The target is a PepSY domain-containing protein from Alphaproteobacteria, and the sequence used here may represent only one domain of it. The binding site spans a set of strands, bearing both hydrophobic and charged side chains, and a neighbouring loop near the N-terminus.

Target sequence: MMLRSTLLALSAAMMLTVPAVGPAAAQVVRPKVSLAQAVATAERELGARAYDAEFDMDLGDMVYEIELVKDGKPIEVLVDAQTGRIVRQSTPLRARIPMLPREHLRAVQTAPRTLTQTIAAVEDATKGKVTEIGLERRGGRHYYEVELIGAQDRDVLVDVRTGAIMPLIGD

The starting design is a 74-residue minibinder with three helices: MSEEEYRRLEPLYRAFSPFLFIPGAPPPPGVATAEELAQGSPEEREEKQAQFEADFQAYKAYKREVKRRRRRRQ

Binder helix 1 lies against target R30, F55 and I149, and helix 2 meets target Q27. Helix 3 runs from target M57 towards the acidic E132, E145, E147 and D155. All structures and binding outcomes described here are computational predictions, not experimental observations.

## Trial 1: F52->L

Binder F52, in helix 3, rests against target V28, M57 and M62. When evaluated, F52->L is predicted to hurt binding severely, and the starting design remains the incumbent. The variant cannot be placed reliably on the target, so its contacts are unknown. Leucine is still hydrophobic, which suggests that this patch needs the reach or flat face of the ring.

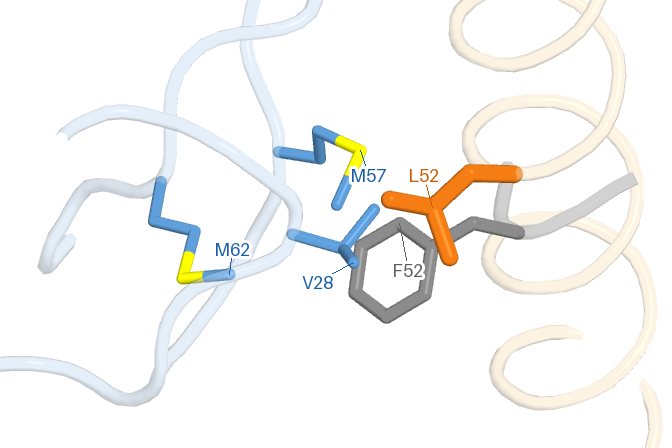
F52->L overlaid on the incumbent's pose, with the old side chain in gray, the new one in orange, and target V28, M57 and M62 in blue. Only one of the repeated predictions is pictured each time, with dashes for its possible hydrogen bonds; some don't hold up in repeat predictions, and the text doesn't count them.

## Trial 2: A32->Y and Q74->Y

Binder loop residue A32 grazes target V28, while the terminal Q74 hydrogen-bonds to target R138. Comparing A32->Y and Q74->Y with the incumbent, the predicted advantage goes to the incumbent. No dependable structure emerges for the complex. Loss of the hydrogen bond or the bulk of either tyrosine could be responsible.

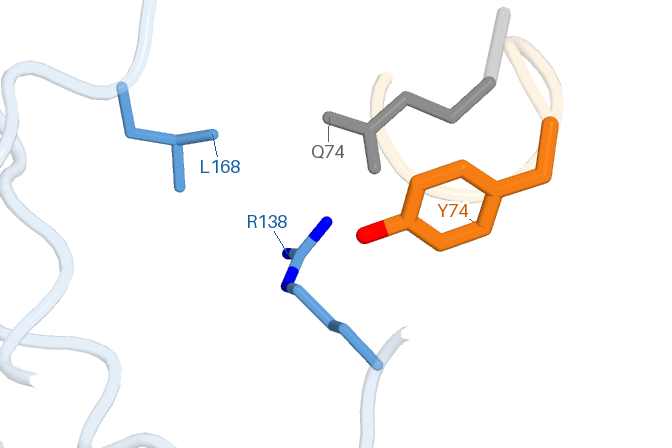
Q74->Y overlaid on the incumbent's pose, near target R138 and L168.

## Trial 3: L20->Y

Binder L20, in helix 1, leans on target F55. Once L20->Y is introduced, the design is expected to bind more weakly, and the change is dropped. Its binding mode is uncertain, but a larger ring with a polar hydroxyl may fit poorly in this hydrophobic space.

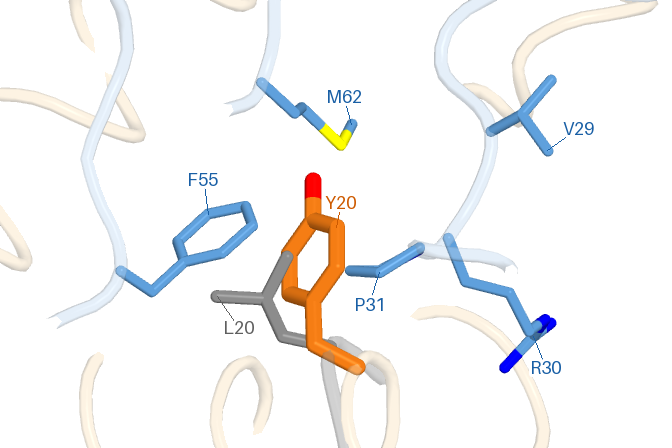
L20->Y superimposed on the incumbent's pose, among target V29, R30, P31, F55 and M62.

## Trial 4: F52->V and V66->K

Both changes fall in helix 3, where F52 covers target V28, M57 and M62 and V66 only skims target D171. With F52->V and V66->K, modelled binding worsens greatly, and the incumbent stands. The new contacts cannot be assigned. The result agrees with a need for a large side chain at position 52, although the lysine may contribute.

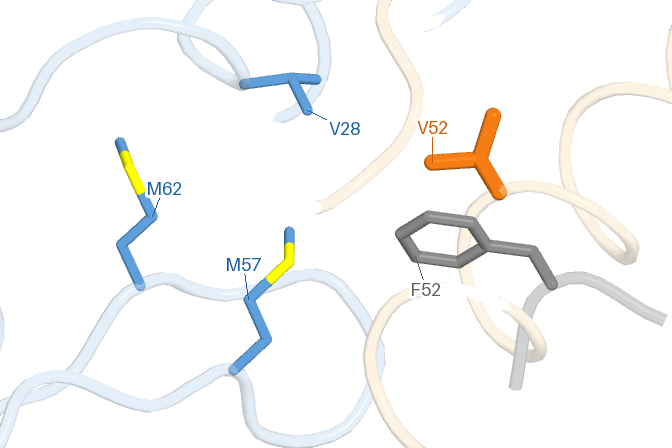
F52->V beside target V28, M57 and M62.

## Trial 5: A32->M

Binder A32 sits at the edge of the interface, just within reach of target V28. Under A32->M, predicted affinity holds roughly steady, and the incumbent is retained. Methionine makes the same marginal contact, while binder F52 loses its packing with target M62 and binder E53 with target M57. The longer side chain apparently finds little extra surface to bury.

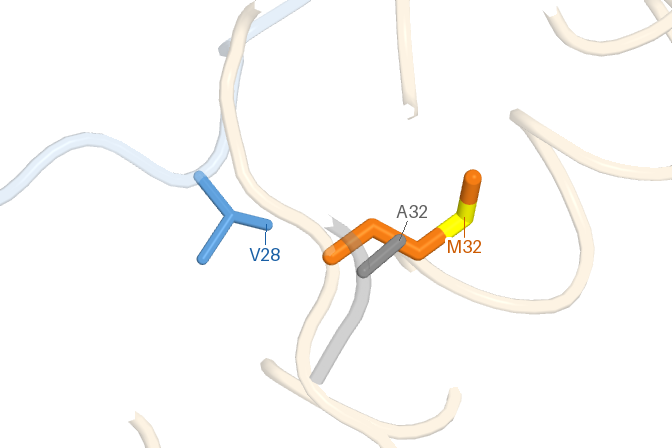
A32->M next to target V28.

## Trial 6: F19->E and A34->G

Binder F19, in helix 1, lies along target R30 and forms a backbone hydrogen bond to it. A34, in helix 2, brushes target Q27. For F19->E with A34->G, the predicted outcome is a large loss of affinity, and neither is kept. No reliable pose is found. Glutamate might seem a natural partner for arginine, but it probably cannot replace the aromatic packing, and glycine may also loosen helix 2.

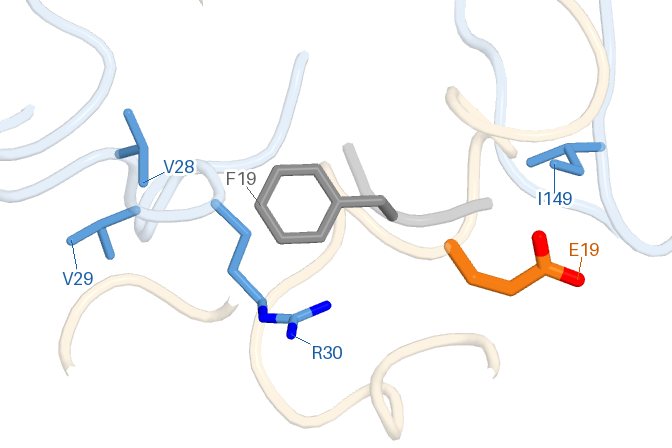
F19->E overlaid on the incumbent's pose, with target V28, V29, R30 and I149.

## Trial 7: F56->M and Q74->I

Binder F56, in helix 3, spans target strand residues F55, D56 and M57, and binder Q74 hydrogen-bonds to target R138. Evaluated together, F56->M and Q74->I greatly impair computed binding and are discarded. The bound arrangement is unresolved. Flexible methionine may cover the strand less well than a ring, and an isoleucine side chain cannot hydrogen-bond, but these effects cannot be separated.

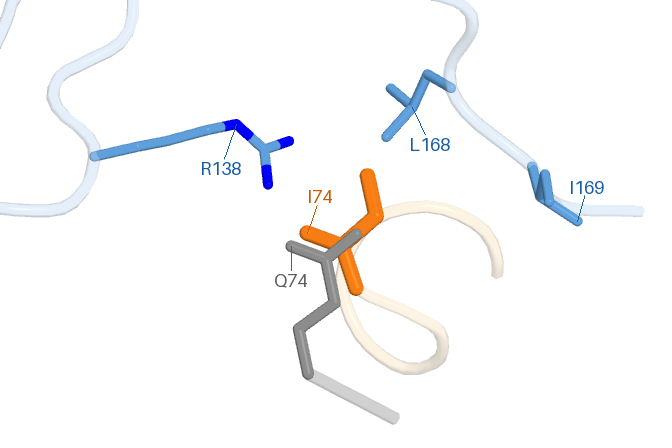
Q74->I superimposed on the incumbent's pose, near target R138, L168 and I169.

## Trial 8: L20->K and T33->G

Binder L20 contacts target F55, whereas T33, in a binder loop, scarcely reaches target Q27. Against L20->K with T33->G, the incumbent has a large predicted advantage and stays. The variant has no trustworthy pose. Placing a charge against the target's phenylalanine is a plausible cost, and glycine could add unwanted loop flexibility.

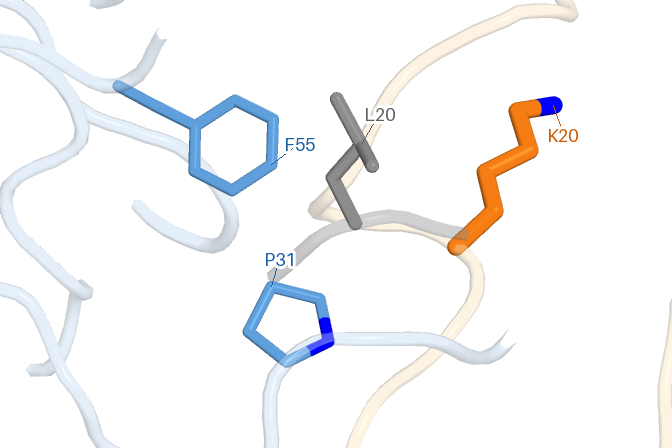
L20->K overlaid on the incumbent's pose, beside target P31 and F55.

## Trial 9: A25->I and F52->E

Binder loop residue A25 makes a backbone hydrogen bond to target R30, and binder F52 occupies the target patch of V28, M57 and M62. With A25->I and F52->E in place, the design becomes a weaker binder in the prediction and is set aside. Its placement is uncertain, though a carboxylate presumably suits this nonpolar patch poorly. The contacts do not explain why the loss is milder than with F52->L alone.

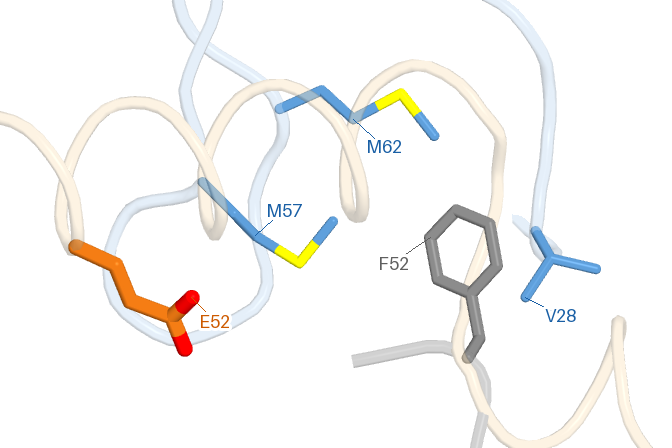
F52->E superimposed on the incumbent's pose, among target V28, M57 and M62.

## Trial 10: F19->W and K60->L

Binder F19 engages target R30 through packing and a backbone hydrogen bond. K60, in helix 3, lies against target D56 and forms a salt bridge with it. As a consequence of F19->W and K60->L, predicted binding improves, and the variant becomes the incumbent.

W19 preserves the interactions with target R30 and extends to V29. L60 gives up the salt bridge but touches target F55 and D56. Elsewhere, binder I22 gains a backbone hydrogen bond to target R30, binder F56 reaches target M62, and binder R70 pairs with target E147. Broader hydrophobic contact probably helps, although neither change can be credited alone.

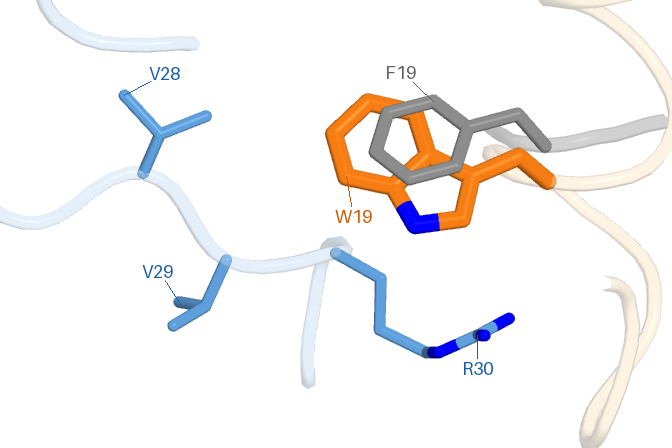
F19->W alongside target V28, V29 and R30.

## Trial 11: P18->M and L20->A

In helix 1 of the incumbent, P18 rests on target I149, and L20 on target P31 and F55. Under P18->M and L20->A, computed affinity goes up, and both changes are carried forward.

M18 and A20 keep the same partners. Binder S17, I22 and Y59 gain packing with target I149, K129 and F55, respectively. Binder R14 no longer sits near the like charge of target R154, while binder L60 loses its target contacts. A small residue at position 20 may let the helix settle more closely, consistent with the setbacks involving tyrosine and lysine there. Replacing proline could equally relax the helix backbone.

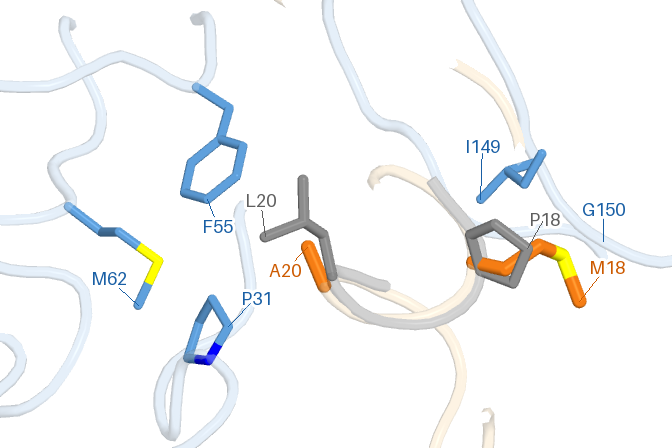
P18->M and L20->A with target P31, F55, M62, I149 and G150.

## Trial 12: F56->W and K63->M

Binder F56 now covers target F55, D56, M57 and M62. Further along helix 3, K63 hydrogen-bonds to the backbone of target F55 and forms a salt bridge with target E132. The prediction for F56->W with K63->M is a large loss of affinity, leaving the incumbent in place.

W56 no longer reaches target D56, and M63 only grazes target F55 and D56. The binder shifts, losing contacts such as A20 with target F55 and F52 with target M62, while gaining others, including an R70 salt bridge to target E132. These gains apparently cannot offset the lost lysine interactions, the larger ring, or both.

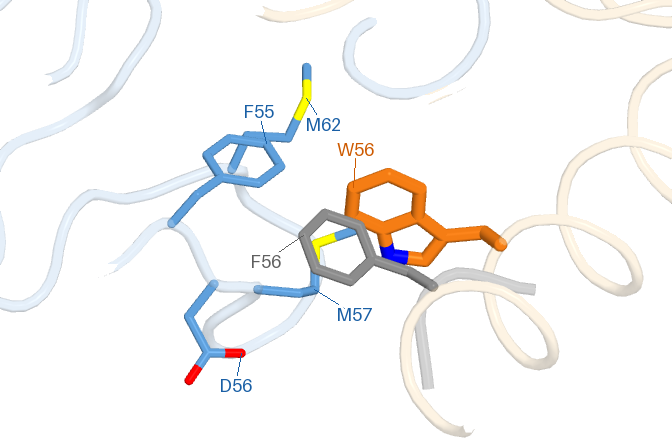
F56->W against target F55, D56, M57 and M62.

## Trial 13: L37->F

In the incumbent, L37 of helix 2 touches target V28. Once L37->F is made, the design is predicted to bind more tightly and takes over as the incumbent. F37 lies across target A25, A26 and Q27, although binder I22 loses its backbone hydrogen bond to target R30. This change is isolated, and its benefit probably comes from a flat ring covering more of the target loop.

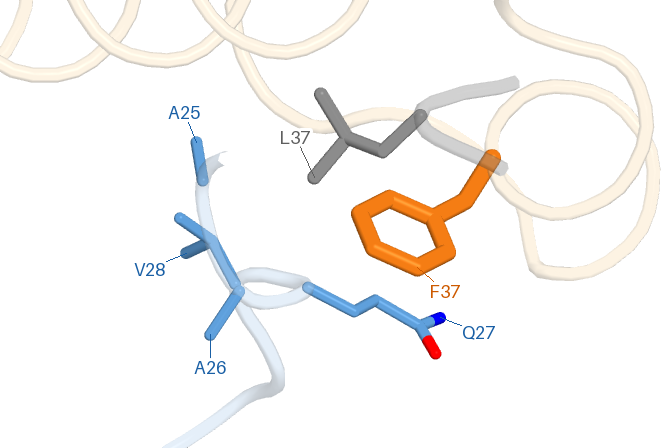
L37->F beside target A25, A26, Q27 and V28.

## Trial 14: W19->Y and F56->V

Binder W19 now contacts target V28 through P31 as well as M62, retaining its backbone hydrogen bond to R30. Binder F56 covers target F55 through M57, and M62. Evaluation of W19->Y with F56->V predicts serious harm to binding, so neither is adopted.

Y19 retains its contacts with target V28 and R30 and adds a hydrogen bond to the V28 backbone, but loses V29, P31 and M62. V56 reaches only target M57. The pose moves, separating binder F52 from target M62 and binder Y59 from target F55. Reduced hydrophobic coverage probably outweighs the new hydrogen bonds here and elsewhere, though each change's share is unknown.

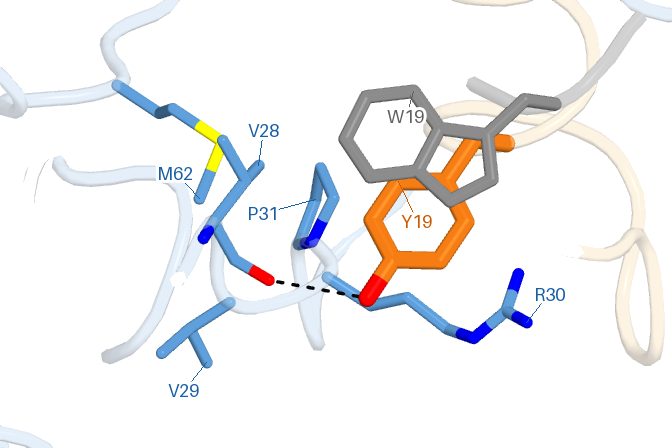
W19->Y among target V28, V29, R30, P31 and M62.

## Trial 15: R73->S

Binder R73, at the end of helix 3, makes only glancing contact with target G170. Between R73->S and the incumbent, predicted binding is essentially tied, and the incumbent is kept. Serine has no persistent target contact, suggesting that this position contributes little.

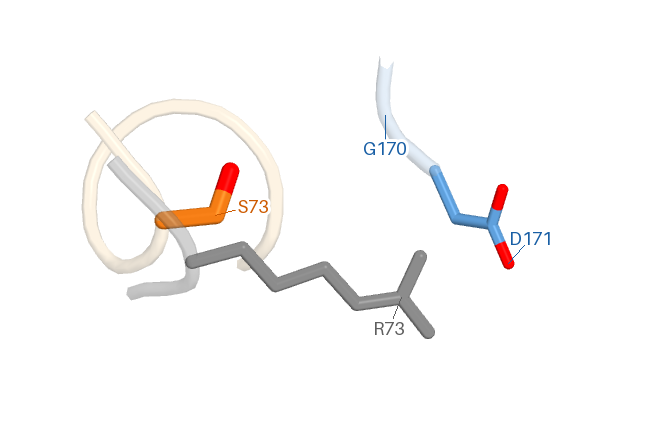
R73->S near target G170 and D171.

## What the target asks of a binder

The best design comes from trial 13 and carries P18->M, F19->W, L20->A, L37->F and K60->L. It is predicted to bind far better than the starting design, with a confidently modelled interface.

Final sequence: MSEEEYRRLEPLYRAFSMWAFIPGAPPPPGVATAEEFAQGSPEEREEKQAQFEADFQAYLAYKREVKRRRRRRQ

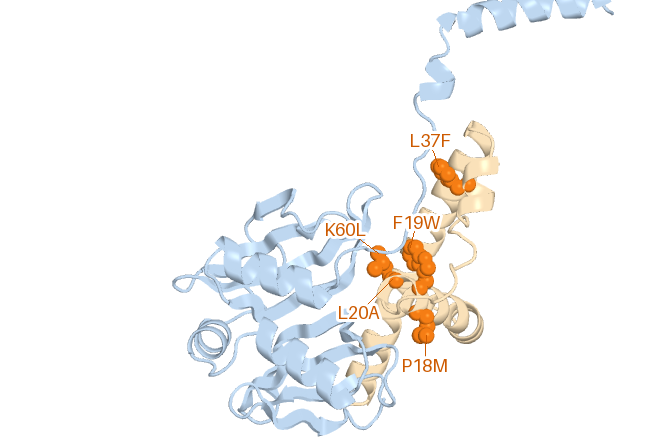
The final complex, with the target in pale blue, the binder in pale orange, and side chains that differ from the start as orange spheres.

The predictions favor broad aromatic coverage of the target's A25 to P31 loop and its hydrophobic strand residues F55, M57 and M62. The binder supplies this with tryptophan at 19 and phenylalanine at 37, 52 and 56. Single changes support the choices at 37 and 52, whereas the evidence at 19 and 56 comes from pairs. Alanine at 20 is favored together with methionine at 18, and leucine at 60 together with W19.

In the modelled complex, binder F21 also bridges target F55 and I149, while binder K63, K67 and R70 meet the acidic surface around target E132, E145 and E147. Positive charge appears to suit these last positions, although only K63 is varied, and never alone.

The predictions argue against smaller or charged residues at binder position 52 and tyrosine at 20. Less directly, they discourage lysine at 20, glutamate or tyrosine at 19, and replacing F56, K63 or Q74. The peripheral changes A32->M and R73->S offer no expected gain.